Scientist: The target is a GYD domain-containing protein from Nitrososphaerota: MIFISMIKFKKKTKDVVESGKEIMKNPPSGIKIVGTYWTLGKFDAVWIYEAPSEKDAMKLSVMASEVMRFQTMTAVSRDDVMKLLDY

The starting antibody Fv is: VH: QVQLLESGGKLVKPGGSLRLSCAASGFTISDNSMIWIRQAPGKGLEWISYISGSLRINIYADSLMGRFTISRDNAKNSLYLQMNSLRTEDTAVYYCARIKILYVGPGIFYPIFEHWGQGTLVTVSS VL: DIVMTQSPLSLPVTPGEPASISCRSSQSLLAFNGNQDLEWYLQKPGQSPQLLIYLVSNRFSGVPDRFSGSGSGTDFTLKISRVEAEDAGVYYCMQDLESPETFGGGTKVEIK

Predicted starting complex, target first:
Amino acid sequence: MIFISMIKFKKKTKDVVESGKEIMKNPPSGIKIVGTYWTLGKFDAVWIYEAPSEKDAMKLSVMASEVMRFQTMTAVSRDDVMKLLDY
Amino acid sequence: QVQLLESGGKLVKPGGSLRLSCAASGFTISDNSMIWIRQAPGKGLEWISYISGSLRINIYADSLMGRFTISRDNAKNSLYLQMNSLRTEDTAVYYCARIKILYVGPGIFYPIFEHWGQGTLVTVSS
Amino acid sequence: DIVMTQSPLSLPVTPGEPASISCRSSQSLLAFNGNQDLEWYLQKPGQSPQLLIYLVSNRFSGVPDRFSGSGSGTDFTLKISRVEAEDAGVYYCMQDLESPETFGGGTKVEIK
């Protein structure tokens, strides 16, 4: 399953960077990071990742909740939607 | 039962060094995020340092200017605060506390300072 | 840093009477997920602080229902419906919206 998290930082830039390095080095079990982006506007970052379930995906927000705020949604790839619609 | 016991507070001259200890019982310190908070005499509370249980990071208040180091010894189930270049404004009661992560909504987790030790007094004076 | 300002500084209260403590933040505590990261702590005489309220209005486990929190944006209130002798101490609000986490200056509740 694909998850997209909108992130707002709670900590200073230095600490967020170090936290991100640790997460990328040792992600929670079952989580595969697809992409991470620092953003302009309402949010500070967007993380895209795969996990087998919502419970597995939550491990990421639990791990990082002291450093970052997550707003997480599930997603389906464009290719999978096109298959569902028989295009 | 969860308990935290700080020790090591004493009178130290400006420029000195001191290491505070926080002995944990009733839980494994390595699995939990821990924090040091201080309270100057007659003043409010000030967050000073944090060590993550799930991440391998240490975070410090900018006001410390790199003078303090947080660490833990998993074999002794203890948290430490190494304080260097002490100043009179570092005079305070130092508390350690355990952070608990609460589930407060769909995919939303909220950290709180769940259990606090009794504090240990550090006095920095000539 | 977010500045937390409490009023009053001291609040003498007769047992059985209500008490109200104000906390104001220098900026909105509203996070993009709809939460407001405002906490209340009580430090009883000679004791360490203890959590009373988190996320503006949620009572922590074991906190009596005479304690209630409210507010929005920059203005927050802790109310005690009927003050008891054991409620004496210094009350602190704290923001956990962004680092550094900051506390208010405290409100000393004294039982008369």
């Amino acid at each position: 399953m694909i998850f997209i998290s909108m992130i707002k930082f709670k900590k200073k830039t230095k600490d967020v960077v170090e936290s991100g390095k640790e997460i990328m080095k040792n992600p929670p079990s079952g989580i595969k990071i697809v992409g991470t982006y620092w953003t302009l506007g309402k949010f500070d970052a967007v993380w895209i990742y795969e996990a087998p379930s919502e419970k597995d995906a939550m491990k990421l927000s639990v791990m990082a909740s002291e450093v970052m705020r997550f707003q997480t949604m599930t997603a389906v790839s464009r290719d999978d939607v096109m298959k569902l619609l028989d295009y | 039962q969860v308990q935290l016991l700080e020790s090591g507070g004493k009178l130290v001259k400006p420029g000195g060094s001191l290491r505070l200890s926080c002995a944990a019982s009733g839980f494994t310190i390595s699995d939990n995020s821990m924090i040091w908070i201080r309270q100057a005499p007659g003043k409010g509370l000030e967050w000073i340092s944090y060590i993550s249980g799930s991440l391998r990071i240490n975070i410090y208040a900018d006001s410390l200017m790199g003078r303090f180091t947080i660490s833990r010894d998993n074999a002794k189930n203890s948290l430490y605060l190494q304080m260097n270049s002490l100043r009179t404004e570092d005079t305070a009661v130092y508390y350690c506390a355990r952070i608990k992560i609460l589930y407060v909504g769909p995919g939303i987790f909220y950290p709180i300072f769940e259990h606090w030790g009794q504090g240990t007094l550090v006095t920095v004076s000539s | 840093d977010i500045v937390m300002t409490q009023s009053p500084l001291s609040l003498p209260v007769t047992p059985g009477e209500p008490a109200s403590i104000s906390c104001r933040s220098s900026q909105s505590l509203l996070a993009f997920n709809g939460n407001q990261d405002l906490e209340w702590y009580l430090q009883k005489p000679g004791q360490s602080p203890q959590l009373l309220i988190y996320l503006v209005s949620n009572r922590f486990s074991g906190v009596p229902d005479r304690f209630s929190g409210s507010g929005s944006g920059t203005d927050f209130t802790l109310k005690i419906s009927r003050v008891e002798a054991e409620d004496a101490g210094v009350y602190y609000c704290m923001q956990d919206l962004e680092s550094p986490e900051t506390f208010g200056g405290g409100t000393k509740v004294e039982i008369k």

Where does it sit?

Colleague: Across a surface of helices, strands and loops. Antibody residues carry HC for heavy chain or LC for light chain, numbered sequentially along each; all others are the target's. HC S33 and HC Y50 hydrogen-bond to E66, HC F109 rests on M58, S61 and V62, and LC carboxylates pair with K10, K11 and R69. All structures and binding changes here are computed predictions, not observations.

Scientist: What about I to R at HC position 59, with D to N at LC position 96?

Colleague: Predicted binding is weaker. HC I59 lay against K11 and D15, and LC D96 paired with K10. The variant has no reliable modelled pose, so the cause is unclear.

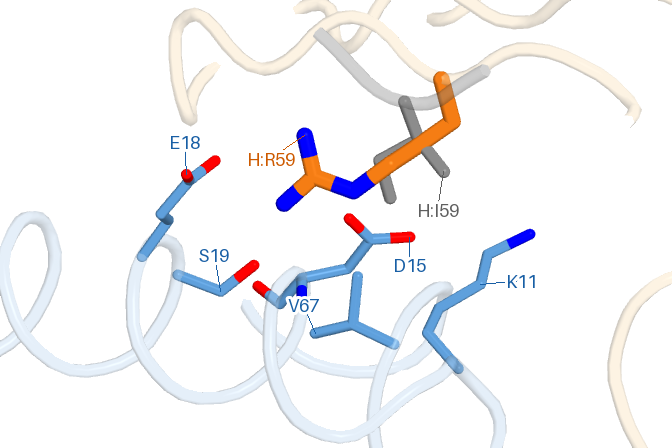
I to R at HC position 59, near K11 and D15, with the old side chain gray, the new orange and target residues blue. In every panel, a dashed line is a polar contact in that particular model; the text counts only contacts that most of the models share.

Scientist: And I to L at HC position 57, with L to F at LC position 97?

Colleague: These are predicted to strengthen binding, giving a new parent sequence. HC L57 shifts from E18 and S19 toward D15. LC F97 keeps the backbone hydrogen bond to R69 and adds packing there. Either could outweigh HC S54's lost hydrogen bond to M63.

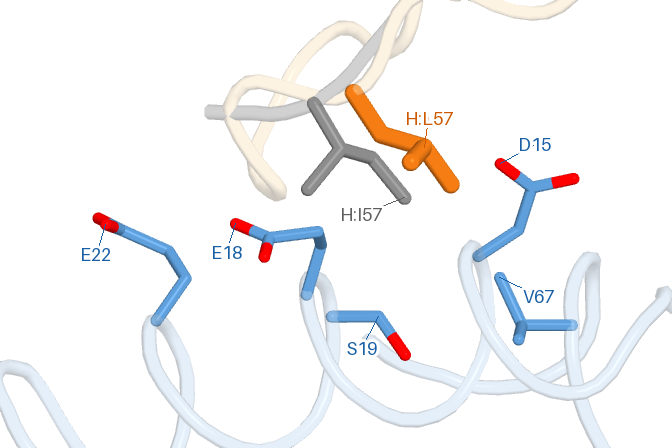
I to L at HC position 57, near D15, E18 and S19.

Scientist: Take R to K at HC position 56, G to M at HC position 107, and A to E at LC position 31.

Colleague: Predicted binding barely changes, so the parent sequence stays. HC K56 forms a salt bridge with E22, HC M107 reaches F3, A57, M58 and T72, and LC E31 pairs with K10 and R69. Other LC contacts with K10 and R69 disappear, perhaps cancelling the gains.

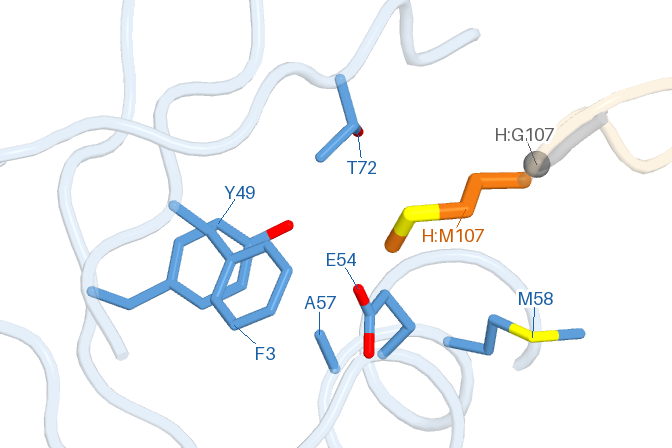
G to M at HC position 107, near F3, A57, M58 and T72.

Scientist: How about Y to K at HC position 50, and A to Y at LC position 31?

Colleague: Predicted binding is far weaker, with no dependable pose. Losing HC Y50's ring and hydroxyl at E66 may matter, as may crowding R69 with a tyrosine.

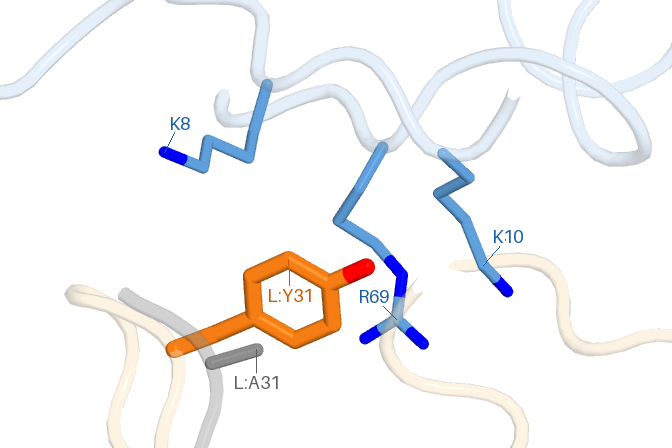
A to Y at LC position 31, near K8, K10 and R69.

Scientist: Suppose G to M at HC position 107 accompanies E to D at LC position 98.

Colleague: Predicted binding is about the same, and neither is kept. Methionine again reaches the patch glycine hardly touched, while either LC acid only grazes K10. The added packing brings no evident benefit here.

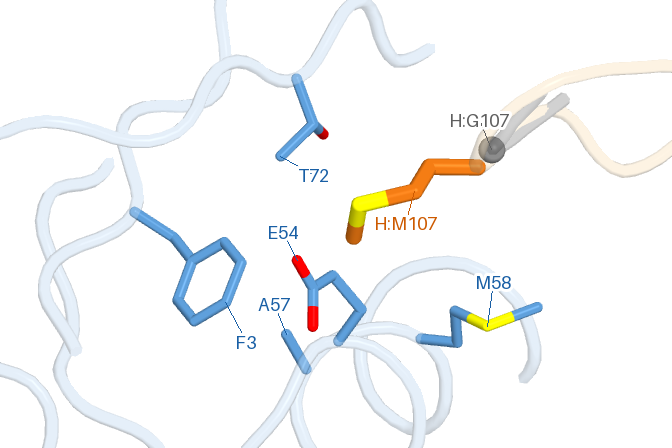
G to M at HC position 107, beside F3, A57, M58 and T72.

Scientist: What of I to V at HC position 101, N to Y at LC position 35, and D to N at LC position 96?

Colleague: They leave predicted binding essentially unchanged and are dropped. The shorter HC V101 loosens contact with E66, and LC position 35 still makes no lasting contact. LC N96 trades the K10 salt bridge and a backbone hydrogen bond to R69 for one to K10, so that charge seems dispensable.

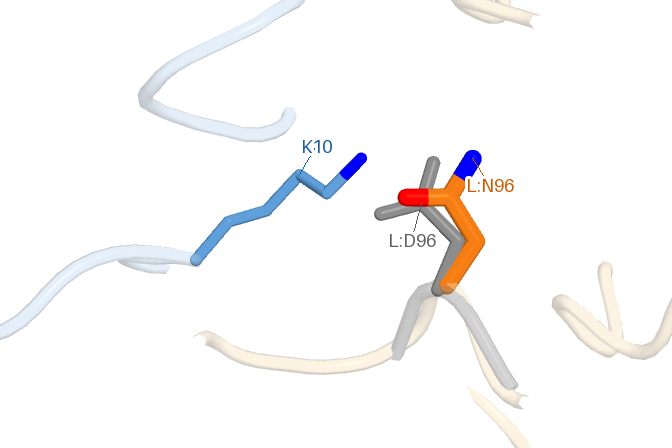
D to N at LC position 96, beside K10.

Scientist: Consider F to D at HC position 109, D to E at LC position 37, and S to G at LC position 99.

Colleague: This variant is predicted to weaken binding greatly, and its pose is uncertain. A carboxylate plausibly suits M58 and V62 poorly compared with an aromatic ring. But LC D37's salt bridge to R69 and LC S99's packing on K11 are also at stake.

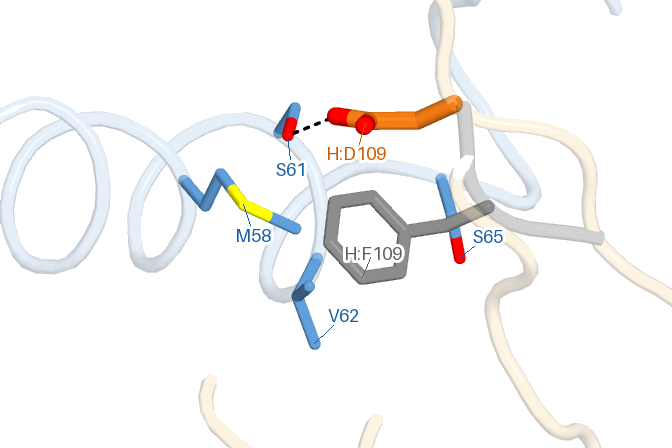
F to D at HC position 109, near M58, S61 and V62.

Scientist: And G to M at HC position 107, with N to D at LC position 33?

Colleague: Predicted binding is stronger, and this becomes the parent sequence. HC M107 covers the same patch, while LC D33 turns a glancing contact with R69 into a salt bridge. Since methionine's earlier appearances brought no gain, I suspect the new charge, though it is never tried alone.

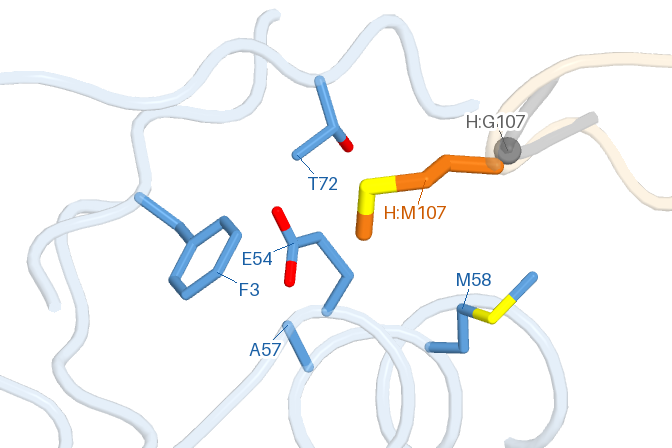
G to M at HC position 107, with F3, A57, M58 and T72.

Scientist: What follows from R to K at HC position 56, Y to Q at HC position 103, and S to G at LC position 99?

Colleague: They are predicted to strengthen binding, and all carry forward. HC K56 keeps contact with E22 without arginine's closeness to the positive K25, possibly easing repulsion, although an earlier variant containing it was neutral. HC Q103 gives up packing on M58. LC G99 loses contact with K11 but keeps the backbone hydrogen bond to K10, which needs no side chain.

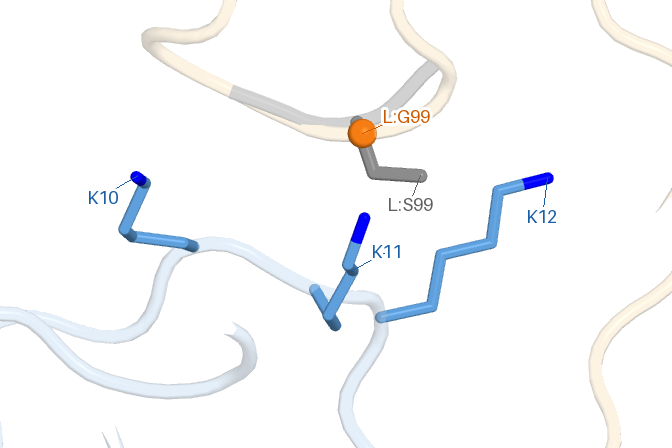
S to G at LC position 99, near K10, K11 and K12.

Scientist: Now I to F at HC position 29, D to N at LC position 96, and E to D at LC position 98?

Colleague: Predicted binding is stronger, making this the parent sequence. HC position 29 stays off the target, LC N96 loses the K10 salt bridge but retains its backbone hydrogen bond, and LC D98 only brushes F9 and K10. These contacts don't explain the gain.

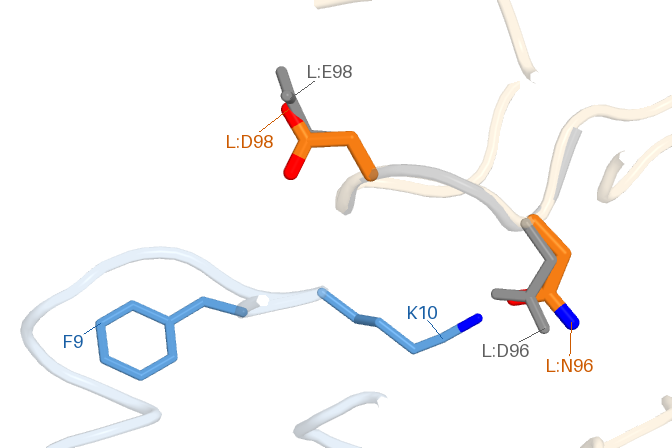
D to N at LC position 96 and E to D at LC position 98, near F9 and K10.

Scientist: What about L to F at HC position 55, and I to P at HC position 59?

Colleague: Predicted binding is much weaker. HC F55 spreads beyond I23 and M63, but HC P59 loses K11, and HC Y50 lets go of E66. The bulkier ring or the rigid proline may displace that anchor.

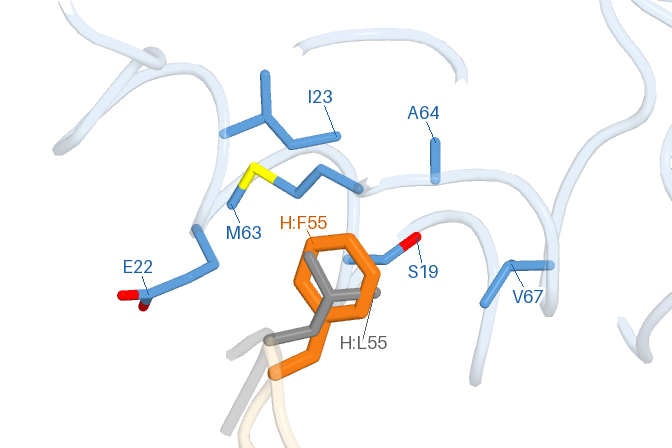
L to F at HC position 55, near S19, I23, M63 and V67.

Scientist: Take S to N at HC position 54, I to V at HC position 112, and V to A at LC position 56.

Colleague: Predicted binding holds level, so the parent sequence remains. HC position 54 still only skims E22 and M63, and the others have no persistent target contact to lose.

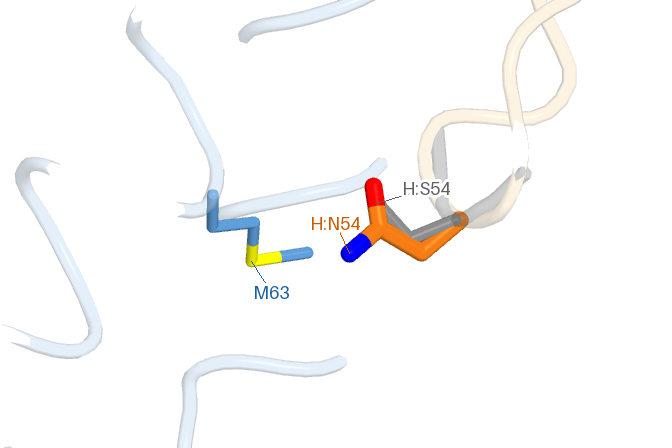
S to N at HC position 54, beside M63.

Scientist: On the HC, what about S to E at position 33, Y to R at position 50, and L to G at position 57?

Colleague: They are predicted to weaken binding sharply, and no trustworthy pose emerges. Both hydrogen-bond donors to E66 are replaced, one by a potentially repelling acid, and glycine removes the side chain lying against D15 and E18.

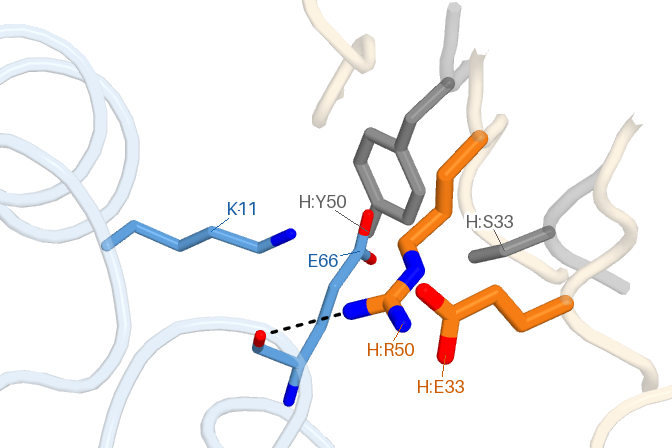
S to E at HC position 33 and Y to R at HC position 50, near K11 and E66.

Scientist: And S to R at HC position 33, K to L at HC position 56, and D to Y at LC position 98?

Colleague: Predicted binding is weaker. HC R33 bonds to the V62 backbone instead of E66, perhaps being too long for serine's place, and HC L56 scarcely reaches E22. LC Y98 gains contacts from F9 through K12, apparently without compensating.

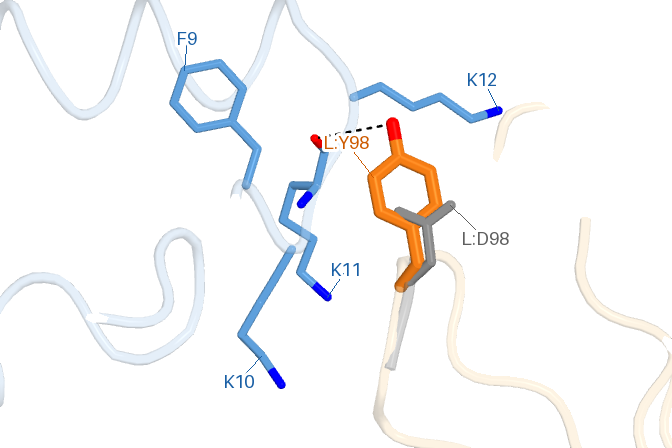
D to Y at LC position 98, along F9, K10, K11 and K12.

Scientist: How about I to Y at HC position 101, and M to Q at HC position 107?

Colleague: Predicted binding is far weaker. HC Q107 hydrogen-bonds to Y49 and T72 but abandons F3, A57 and M58. HC Y101 touches S65 and E66, while HC I99 and HC P111 lose E66. Lost nonpolar packing or crowding could be responsible.

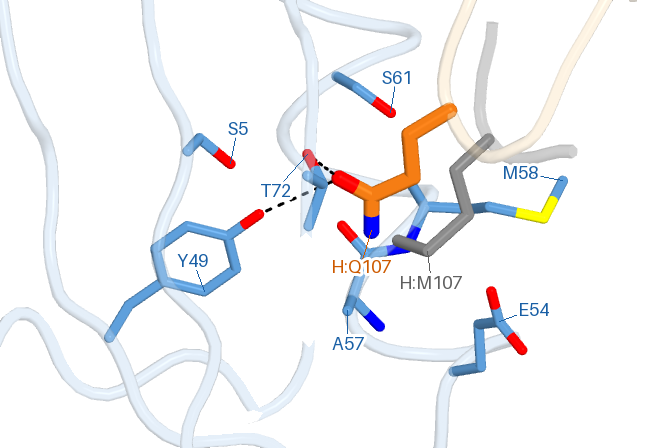
M to Q at HC position 107, near Y49, M58, S61 and T72.

Scientist: Consider S to D at HC position 54, with E to G at LC position 101.

Colleague: The pair is predicted to weaken binding greatly. Glycine removes the salt bridge to K11, a likely cost. HC D54 remains peripheral, but puts a negative charge near E22, where neutral asparagine seemed tolerated.

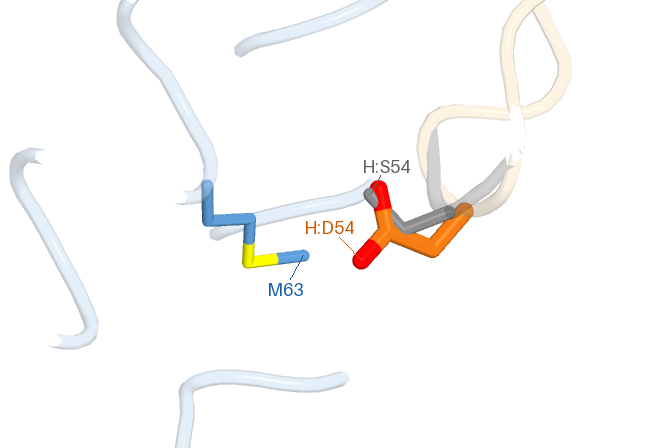
S to D at HC position 54, beside M63.

Scientist: What of S to Q at HC position 33, P to L at HC position 111, and F to K at LC position 97?

Colleague: Predicted binding is much weaker. HC Q33 and HC Y50 fail to hydrogen-bond to E66, although HC L111 touches it and S65. LC K97, like the phenylalanine, barely meets K10. Disruption around E66 seems the likeliest cause.

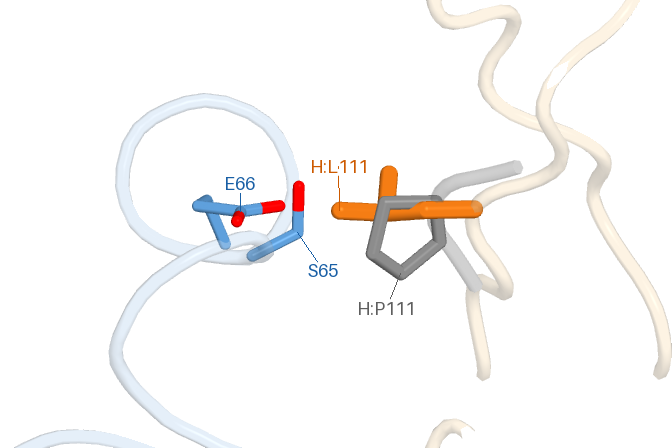
P to L at HC position 111, near S65 and E66.

Scientist: Which design is best overall?

Colleague: The parent sequence that gained HC F29, LC N96 and LC D98. It also carries HC K56, HC L57, HC Q103, HC M107, LC D33, LC F97 and LC G99. Its predicted binding is far stronger than the start's, with a confidently modelled interface.

Its sequence is: VH: QVQLLESGGKLVKPGGSLRLSCAASGFTFSDNSMIWIRQAPGKGLEWISYISGSLKLNIYADSLMGRFTISRDNAKNSLYLQMNSLRTEDTAVYYCARIKILQVGPMIFYPIFEHWGQGTLVTVSS VL: DIVMTQSPLSLPVTPGEPASISCRSSQSLLAFDGNQDLEWYLQKPGQSPQLLIYLVSNRFSGVPDRFSGSGSGTDFTLKISRVEAEDAGVYYCMQNFDGPETFGGGTKVEIK

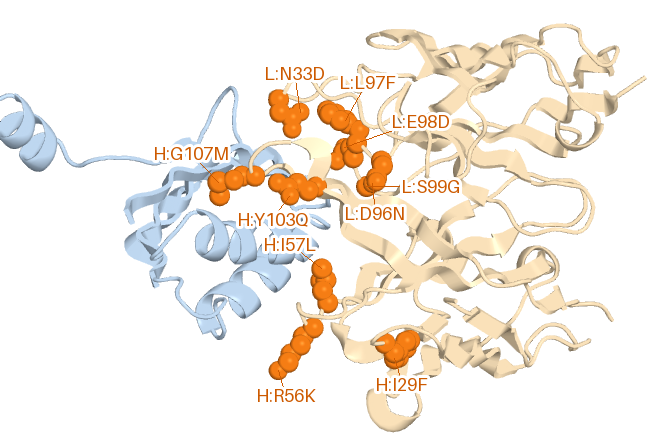
The final complex, with the target pale blue, the antibody pale orange and substituted side chains as orange spheres.

Scientist: So what does this target want?

Colleague: The predictions favor holding E66 with neutral hydroxyls from HC S33 and HC Y50, surrounded by HC I99, HC I101 and HC P111. They favor nonpolar side chains at HC positions 107 and 109 against the M58 patch, and aliphatic ones at HC positions 55, 57 and 59. The basic K10, K11 and R69 suit carboxylates at LC positions 33, 37 and 101, with backbone hydrogen bonds from LC positions 96 and 99.

Though substitutions always come in groups, the predictions argue against long or charged replacements around E66, polar residues on the M58 patch, and removing K11's acidic partner. Extra contacts elsewhere do not appear to repay a weakened hold on E66.